Client: The target is a PepSY domain-containing protein from Pseudomonadota: MKFTFSQLAIVVCLATSGTAVAQDLPQTVTDLGLTDIQIREKPNAKYGRRVGGTLPSGFRVEVDLNGKNEIEDIEARGNELFPVADVRSLIPAPVAKNTSWPNDARLEKIEFEEGGRIEIEGRLSDGREFDAEFAADGRLLDFDAGR

My starting design is an 88-residue minibinder: MDELYEEFKEEFVEILSPKKRRKFLAMNEDKQFDFVDKAVRRAFRRPPEKLSEDEVDEANARFLYGPDEEARAIFIEEILELLRRLRR

In silico complex, binder last:
């Protein structure tokens, strides 16, 4: 039984098993090395959970998991963007080897789409805002940088 | 039908960059709701608000589910102004 729509000023549904929500995180999340983890259900519970945490580098992020417990995206949660290197464990080798992959960028968001496409957005080392998209096999699909 | 939320969405769409606007408009309503929820929560985390995680959750709940329509409408306008200021 999941939430059916509650205005429930009551926290009873948030305290159901009390202690069970921290476990069963996928290895991909564990590999990020997050500390100060806080797990919450998304407003639409059929879309999985949100995992807030602090990367080893000290940057705050929010990891969205889908209904299959897979990482859907990671967003910067604090005032500062996180280095792309902090999520290297999630990047397929062909993508990481593409010369257009911005190794020194700082990310606002990284998304993992169907078919293994990876979208990133944030700031390049020269300060320009950018977004880019790579296919799972490493091909650059799109790269836009601002002024 | 939540008229305040729909009015918020109309203004929210105009705040988005052209690329994000096209992506957002192509989403179904569940995805749009999730997108809005994340954008508003992020706005509350950044300066000048800098709300804690619990405060962000409460503020977002007031935005989405606040029972007092007049108070909610005022809050929504404050959120829109915050989003416009943070727009990049």
């Amino acid at each position: 039984m999941k939430f059916t729509f509650s205005q429930l000023a009551i926290v009873v549904c948030l305290a159901t098993s009390g202690t069970a929500v921290a476990q069963d995180l996928p290895q991909t999340v564990t590999d990020l090395g997050l500390t100060d983890i806080q797990i919450r259900e998304k407003p639409n519970a059929k879309y999985g959970r949100r995992v807030g945490g602090t990367l080893p580098s000290g940057f705050r992020v929010e990891v969205d998991l889908n209904g299959k417990n897979e990482i859907e995206d990671i967003e910067a949660r604090g005032n500062e963007l996180f280095p792309v290197a902090d999520v290297r464990s999630l990047i397929p080798a062909p993508v990481a080897k593409n010369t257009s992959w911005p190794n020194d960028a700082r990310l606002e968001k990284i998304e993992f789409e169907e078919g293994g496409r990876i979208e990133i957005e944030g700031r390049l080392s020269d300060g320009r805002e950018f977004d880019a998209e790579f296919a799972a096999d490493g091909r650059l699909l799109d790269f836009d940088a601002g002024r | 039908m939540d008229e305040l939320y729909e009015e918020f969405k109309e203004e929210f769409v105009e705040i988005l960059s052209p690329k994000k606007r096209r992506k957002f408009l192509a989403m179904n309503e569940d995805k749009q709701f999730d997108f809005v929820d994340k954008a508003v929560r992020r706005a509350f985390r950044r300066p000048p608000e800098k709300l804690s995680e619990d405060e962000v959750d409460e503020a977002n709940a007031r935005f989405l589910y606040g029972p007092d329509e007049e108070a909610r409408a005022i809050f929504i306008e404050e959120i829109l102004e915050l989003l416009r200021r943070l727009r990049r």

What is the site like?

Consultant: It consists mostly of strands. The target's acidic residues, including E62, E75, E108, E121, D131 and D142, lie alongside its basic R40, R50, R60 and R77, with P43 and N79 in loops. All structures and outcomes here are computed, and none has been measured experimentally.

Client: The first binder variant is K19R+K20G. In helix 2, K19 forms salt bridges with target D131 and D142, and K20 with target E121.

Consultant: The pair is predicted to be tolerated, without gain, so the starting design remains the template, our best so far. The pose shifts, R19 adds target E133 to its partners, and G20 has no steady contact. Gain and loss may cancel.

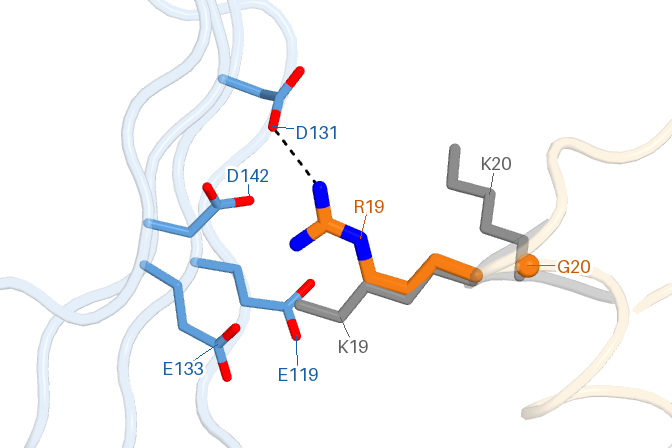
K19R+K20G near target E119, D131, E133 and D142, with the old binder laid onto the new pose; old side chains are gray, new ones orange and target residues blue. Each close-up shows one of several predicted models, with close polar atoms joined by dashes; a bond that most other predictions lack is treated as absent in the text.

Client: What about R42H? In helix 3, R42 rests against target E108 and pairs with its charge.

Consultant: The modelled interaction is about as strong, and the template stays. H42 packs against and hydrogen-bonds to target E108, perhaps replacing the salt bridge, while binder D34 picks up target K42.

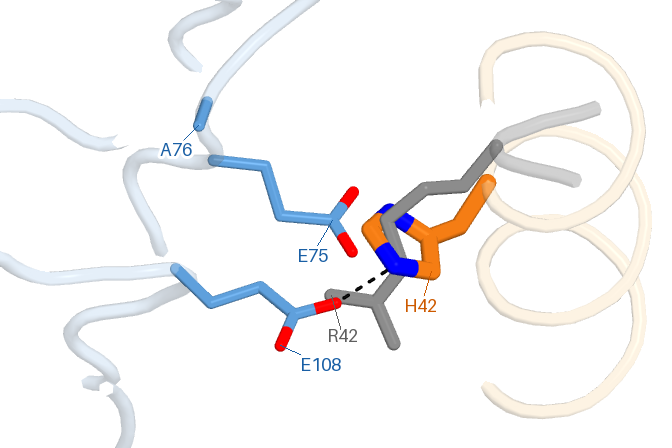
R42H beside target E75, A76 and E108.

Client: And K23Y+D30N? Binder K23 pairs with target E119, while binder D30 pairs with target K46 and touches Y47.

Consultant: This is predicted to destabilize the complex and is dropped. The variant cannot be placed reliably, so its contacts are unknown. Lost charge pairing is a plausible cause, but neither mutation can be singled out.

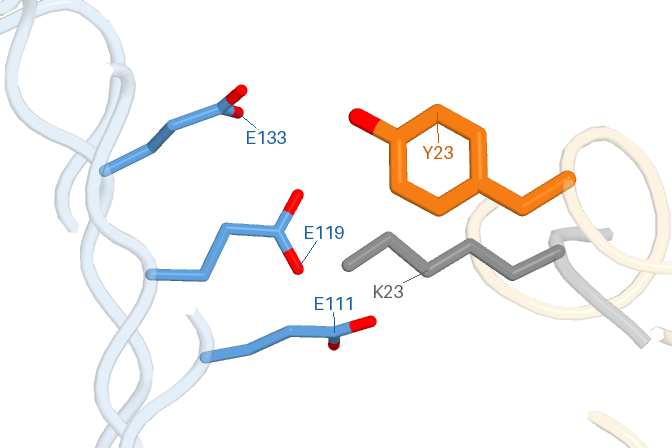
K23Y near target E111, E119 and E133.

Client: In helix 4, E53 forms salt bridges with target R60 and R77, while D54 has no steady partner. What does E53H+D54M do?

Consultant: It is predicted to be neutral, leaving the template unchanged. Neither new residue holds a target contact, which suggests that those bridges are dispensable in this design.

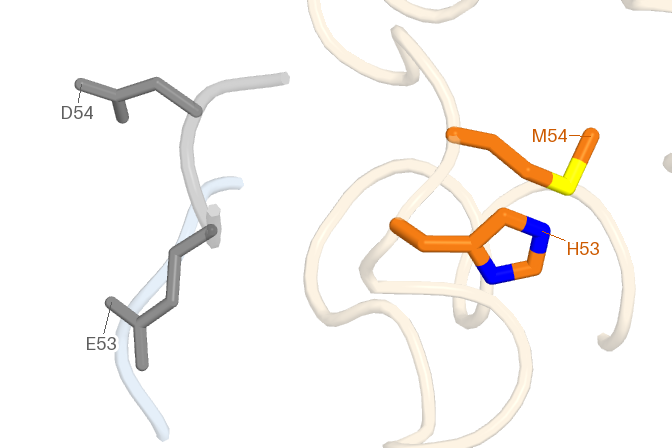
E53H+D54M, with the old binder laid onto the new pose and no target residue close enough to draw.

Client: R41, in helix 3, sits near the like charges of target R50 and R77. How does R41K fare?

Consultant: Predicted stability hardly changes, so R41 stays. In a shifted pose, K41 pairs with target E62 but remains near target R50. Binder F33 also leaves target P43, possibly offsetting the gain.

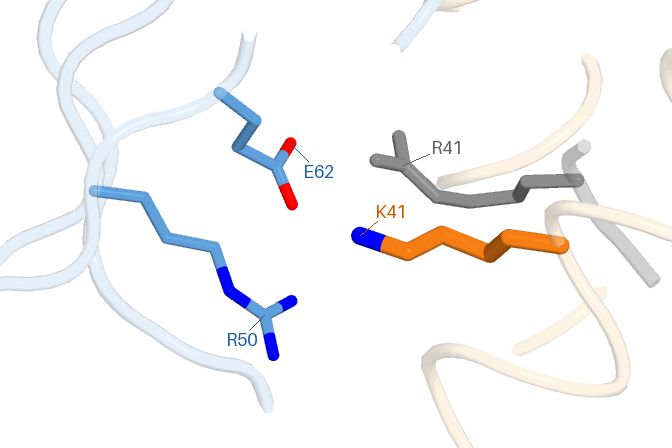
R41K with target R50 and E62.

Client: Next is K38Y+K50P. K38, in helix 3, lies against target R50 and bridges to D64, D73 and E75. K50, in a binder loop, grazes target N79.

Consultant: The modelled interaction gets much stronger, and this becomes the template. Y38 packs against target E75, K109 and E121 and hydrogen-bonds to E121, while P50 rests on target N79. The pose shifts, letting binder R41 pair with target E75, and binder R45 reach target E108 and the A76 backbone. A ring with a polar tip probably suits these long charged side chains, though this variant alone cannot divide the credit.

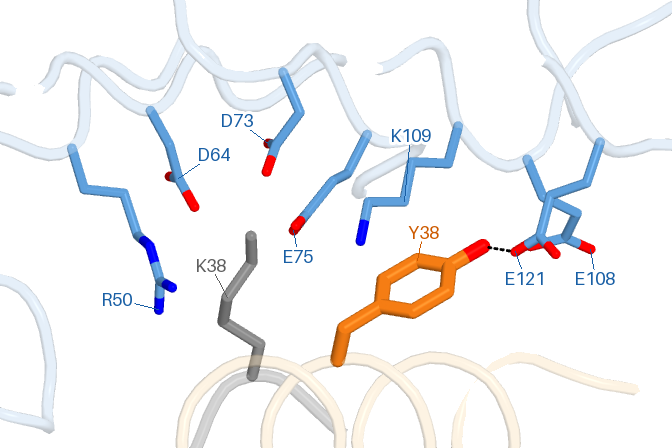
K38Y among target R50, D64, D73, E75, K109 and E121.

Client: What about K31Q+Y38D? In helix 3, K31 only brushes target E113, and Y38 has the contacts you just described.

Consultant: It is predicted to be severely damaging and is discarded. No dependable pose emerges. Aspartate removes the ring and brings negative charge toward target glutamates, a likely cause, although K31Q may contribute.

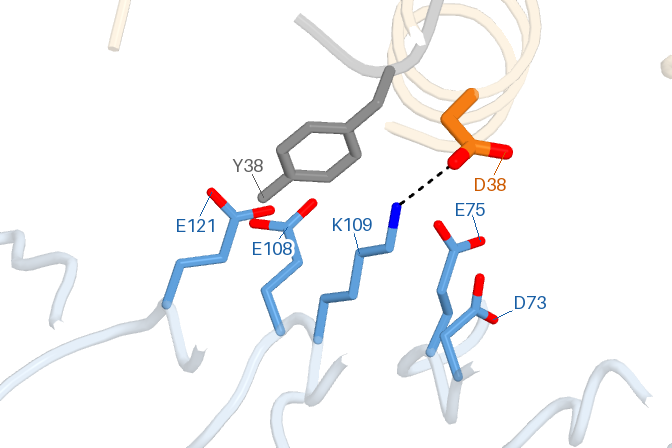
Y38D near target D73, E75, E108, K109 and E121.

Client: And K19R alone? K19 still pairs with target D131 and D142.

Consultant: That is predicted to destabilize the complex greatly, so lysine stays. There is no trustworthy pose to explain why. Arginine is tolerated alongside K20G in the starting design, so its effect may depend on that neighbor or on how the binder sits.

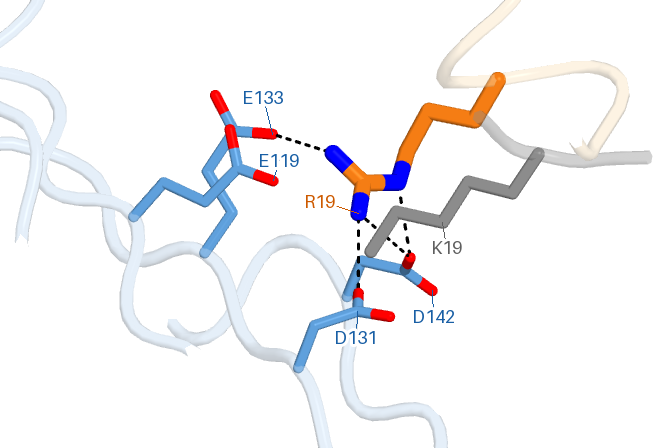
K19R beside target E119, D131, E133 and D142.

Client: K19R+Y38I changes that same lysine together with the ring lying on target E75, K109 and E121. What happens?

Consultant: The modelled interaction gets far weaker, and the template stands. Placement is again uncertain. Since K19R alone is so costly here, this says little about isoleucine itself.

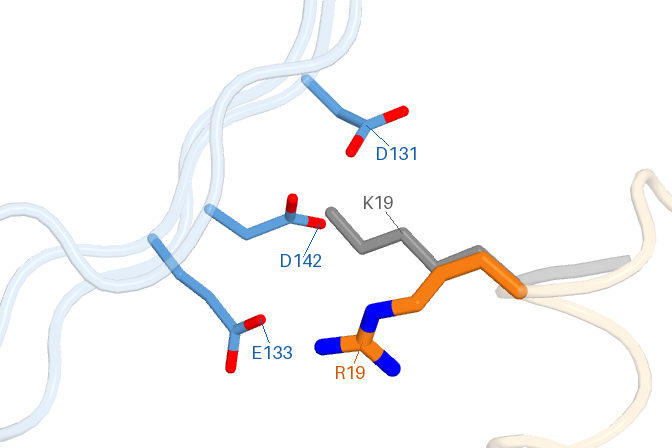
K19R near target D131, E133 and D142, with the variant laid onto the earlier design's pose.

Client: N60, in helix 4, has no lasting target contact. What does N60E do?

Consultant: It is predicted to be advantageous and joins the template. The pose shifts, and E60 forms a salt bridge with target R50. The added reach and negative charge probably put an idle position to work.

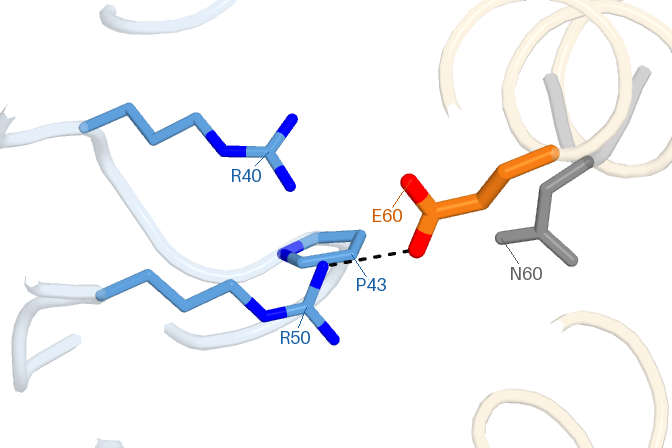
N60E with target R40, P43 and R50.

Client: On the same helix, what about E53F+D57E? E53 bridges to target R60 and R77 and touches G78, while D57 pairs with target R40 and R77.

Consultant: Together they are predicted to be highly damaging, and neither is kept. F53 lies against target Q38, R40, R50, E62 and R77, and E57 turns to target R50 as the pose shifts. The new packing apparently cannot replace the original network of salt bridges.

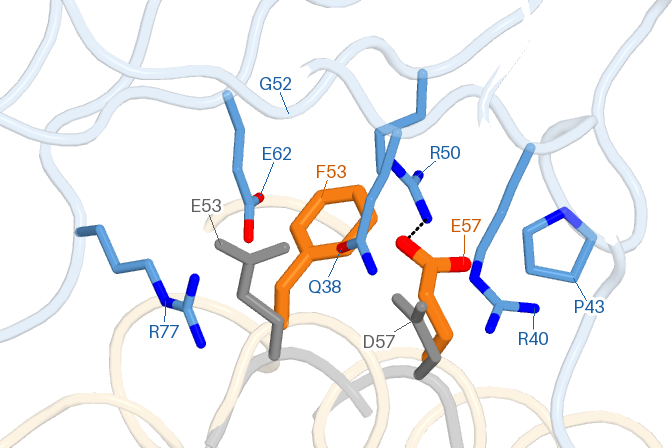
E53F+D57E near target Q38, R40, R50, E62 and R77, with the old binder laid onto the new pose.

Client: N28D+P47S changes binder loop residues that have no steady target contact. Does it matter?

Consultant: It is predicted to stabilize the complex, and both mutations enter the template. Neither new residue engages the target. Binder R42 gains a salt bridge with target E108, and binder P50 loses its packing on target N79. The contacts offer no clear explanation, and the effect may be indirect.

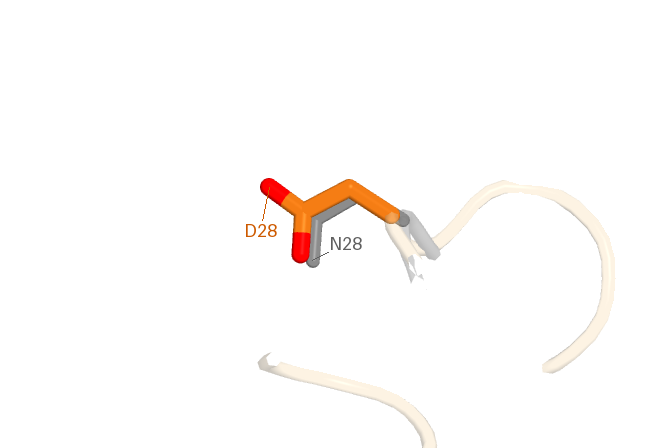
N28D, with no target residue near enough to show.

Client: And D37E+L64A? D37, in helix 3, pairs with target R50, and L64, in helix 4, leans on target P43.

Consultant: The modelled interaction gets weaker, so both originals stay. E37 only skims target P43, and A64 has no steady contact. The pose shifts, and binder F33 loses P43 too. Losing the charge pair, the nonpolar cover on that proline, or both could be responsible.

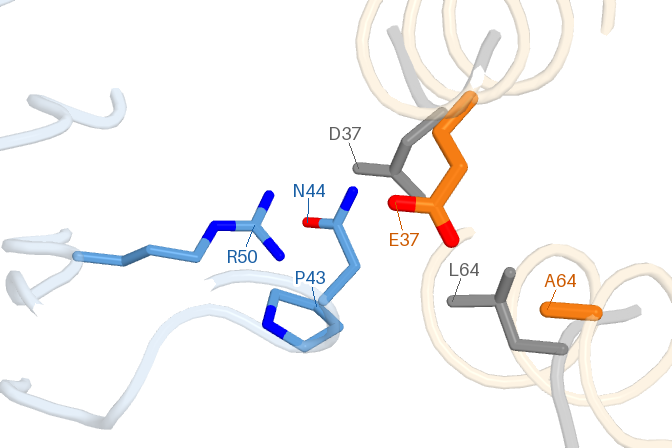
D37E+L64A beside target P43, N44 and R50.

Client: F33, in helix 3, sits against target P43 and N44. How about F33Y?

Consultant: It is predicted to be tolerated but offers no advance, so it is not adopted. Y33 keeps the same contacts, suggesting that the ring does the work and the hydroxyl adds little.

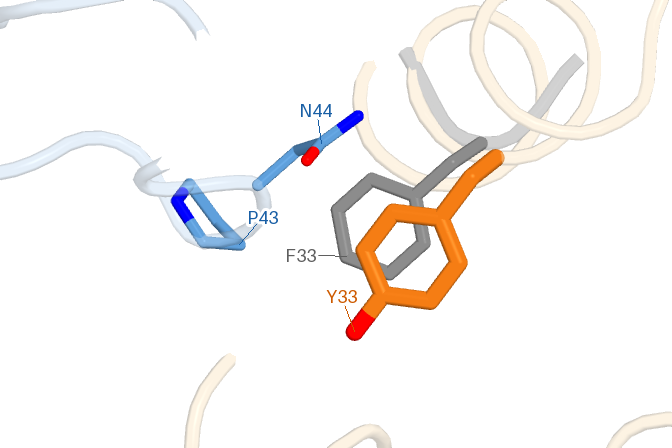
F33Y with target P43 and N44.

Client: Binder R41 now bridges to target E62 and E75, though it is still near target R50. What does R41Y do?

Consultant: It is predicted to destabilize the complex sharply, and R41 is retained. Y41 packs against target R77 and hydrogen-bonds to the target's G78 backbone. The pose shifts, and binder Y38 loses target E121. Since lysine is tolerated in the starting design, positive charge here probably helps position the helix.

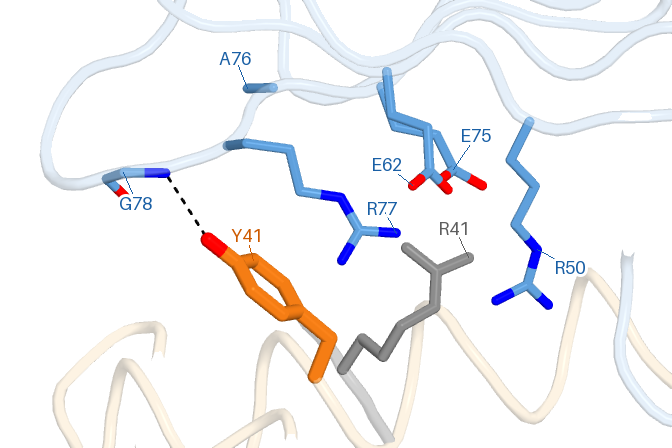
R41Y among target R50, E62, E75, R77 and G78.

Client: What about P50T? That binder loop proline is now only in light contact with target N79.

Consultant: The modelled interaction is essentially unchanged, as is the template. T50 touches target N79 just as lightly, so proline seems unnecessary here.

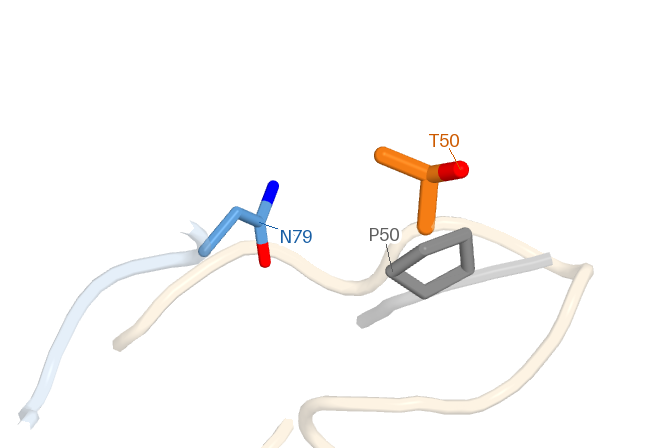
P50T beside target N79.

Client: And R45V+E53S? R45, in helix 3, packs against target A76 and R77, hydrogen-bonds to the A76 backbone and pairs with target E108. Binder E53 bridges to target R60 and R77.

Consultant: This variant is predicted to be very damaging and is set aside. V45 touches target N79, S53 scarcely reaches target R77, and binder Y38 loses target E121. The earlier tolerance of E53H points toward losing R45 as the larger cost, but that comparison involves a different template.

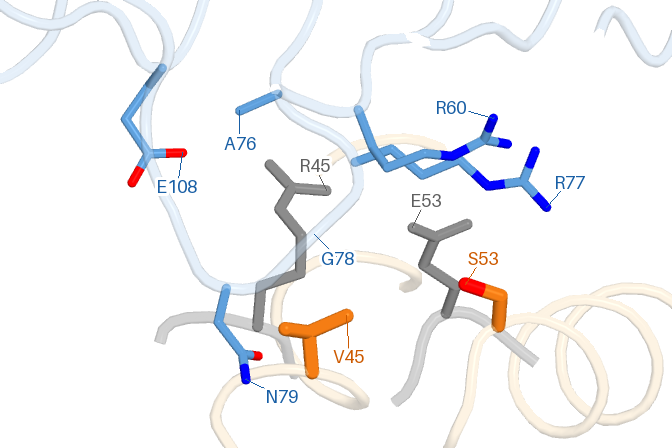
R45V+E53S near target R60, A76, R77, N79 and E108.

Client: Y38K restores the starting lysine. Y38 currently lies against target E75, E108, K109 and E121, with a hydrogen bond to E121. What follows?

Consultant: The modelled interaction gets weaker, so tyrosine stays. K38 bridges to target D64 and D73, but binder D34 ends up near those same acids, and binder R41 loses target E75. This isolates a benefit of tyrosine, probably from its packing and the arrangement it allows its neighbors.

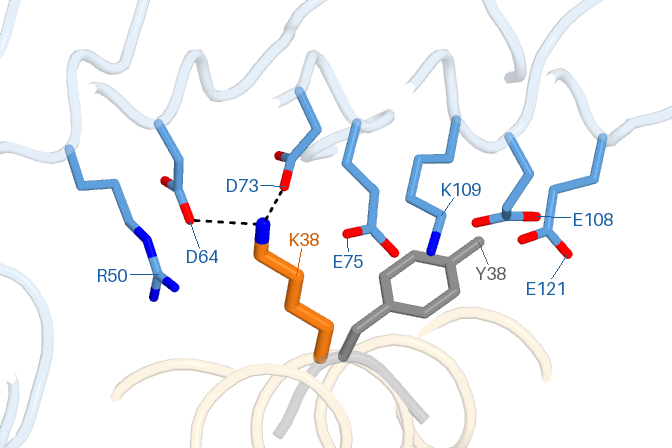
Y38K among target D64, D73, E75, E108, K109 and E121.

Client: What about D30G+E60R? Binder D30 just grazes target Y47, and binder E60 pairs with target R50.

Consultant: The pair is predicted to destabilize the complex substantially and is not kept. G30 has no steady contact, and R60 faces the like charge of target R50. In the shifted pose, binder D57 loses target R40 and binder L64 loses target P43. Repulsion is a likely cause, though glycine may also loosen helix 3.

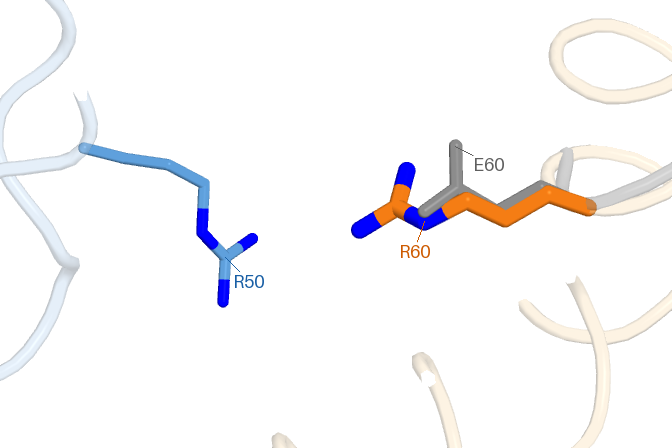
E60R near target R50, with the old binder laid onto the new pose.

Client: Which design comes out best overall?

Consultant: The one carrying N28D+K38Y+P47S+K50P+N60E. Its modelled interaction is far stronger than the starting design's, and its interface is predicted with confidence. Its sequence is: MDELYEEFKEEFVEILSPKKRRKFLAMDEDKQFDFVDYAVRRAFRRSPEPLSEDEVDEAEARFLYGPDEEARAIFIEEILELLRRLRR

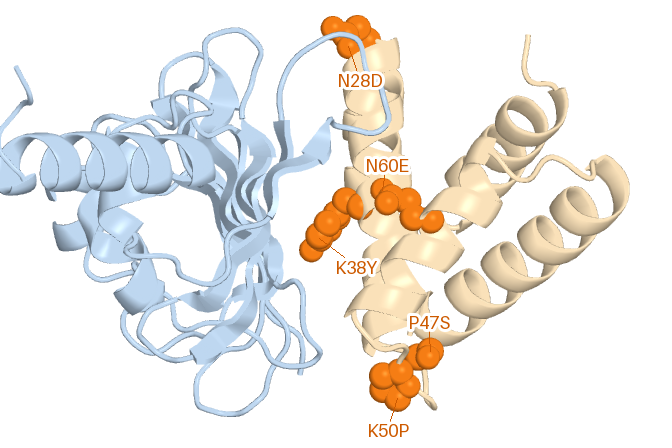
The whole final complex, with the target pale blue, the binder pale orange and side chains that differ from the start as orange spheres.

Client: So what does this target want from a binder?

Consultant: The predictions favor charges matched to each part of the site, around a tyrosine at binder position 38 that packs on the strands and hydrogen-bonds to target E121. Basic binder residues face the acids: K19 meets target D131, D142 and D144, K23 meets target E119 and E133, and R41 meets target E62 and E75. Binder R42, R45 and R46 gather around target E108, with R45 also holding the target's A76 backbone.

Acidic binder residues face the arginines, with D37 and E60 at target R50, E53 at target R60 and R77, and D57 at target R40 and R77. An aromatic ring at binder position 33 and leucine at 64 cover target P43.

The predictions disfavor lysine at binder position 38, tyrosine at 41 and, in the Y38 template, arginine at 19. With less certainty, because the mutations come in pairs, they also argue against an acid at 38, a base at 60, a small side chain at 45, or reshaping the acidic pair at 53 and 57.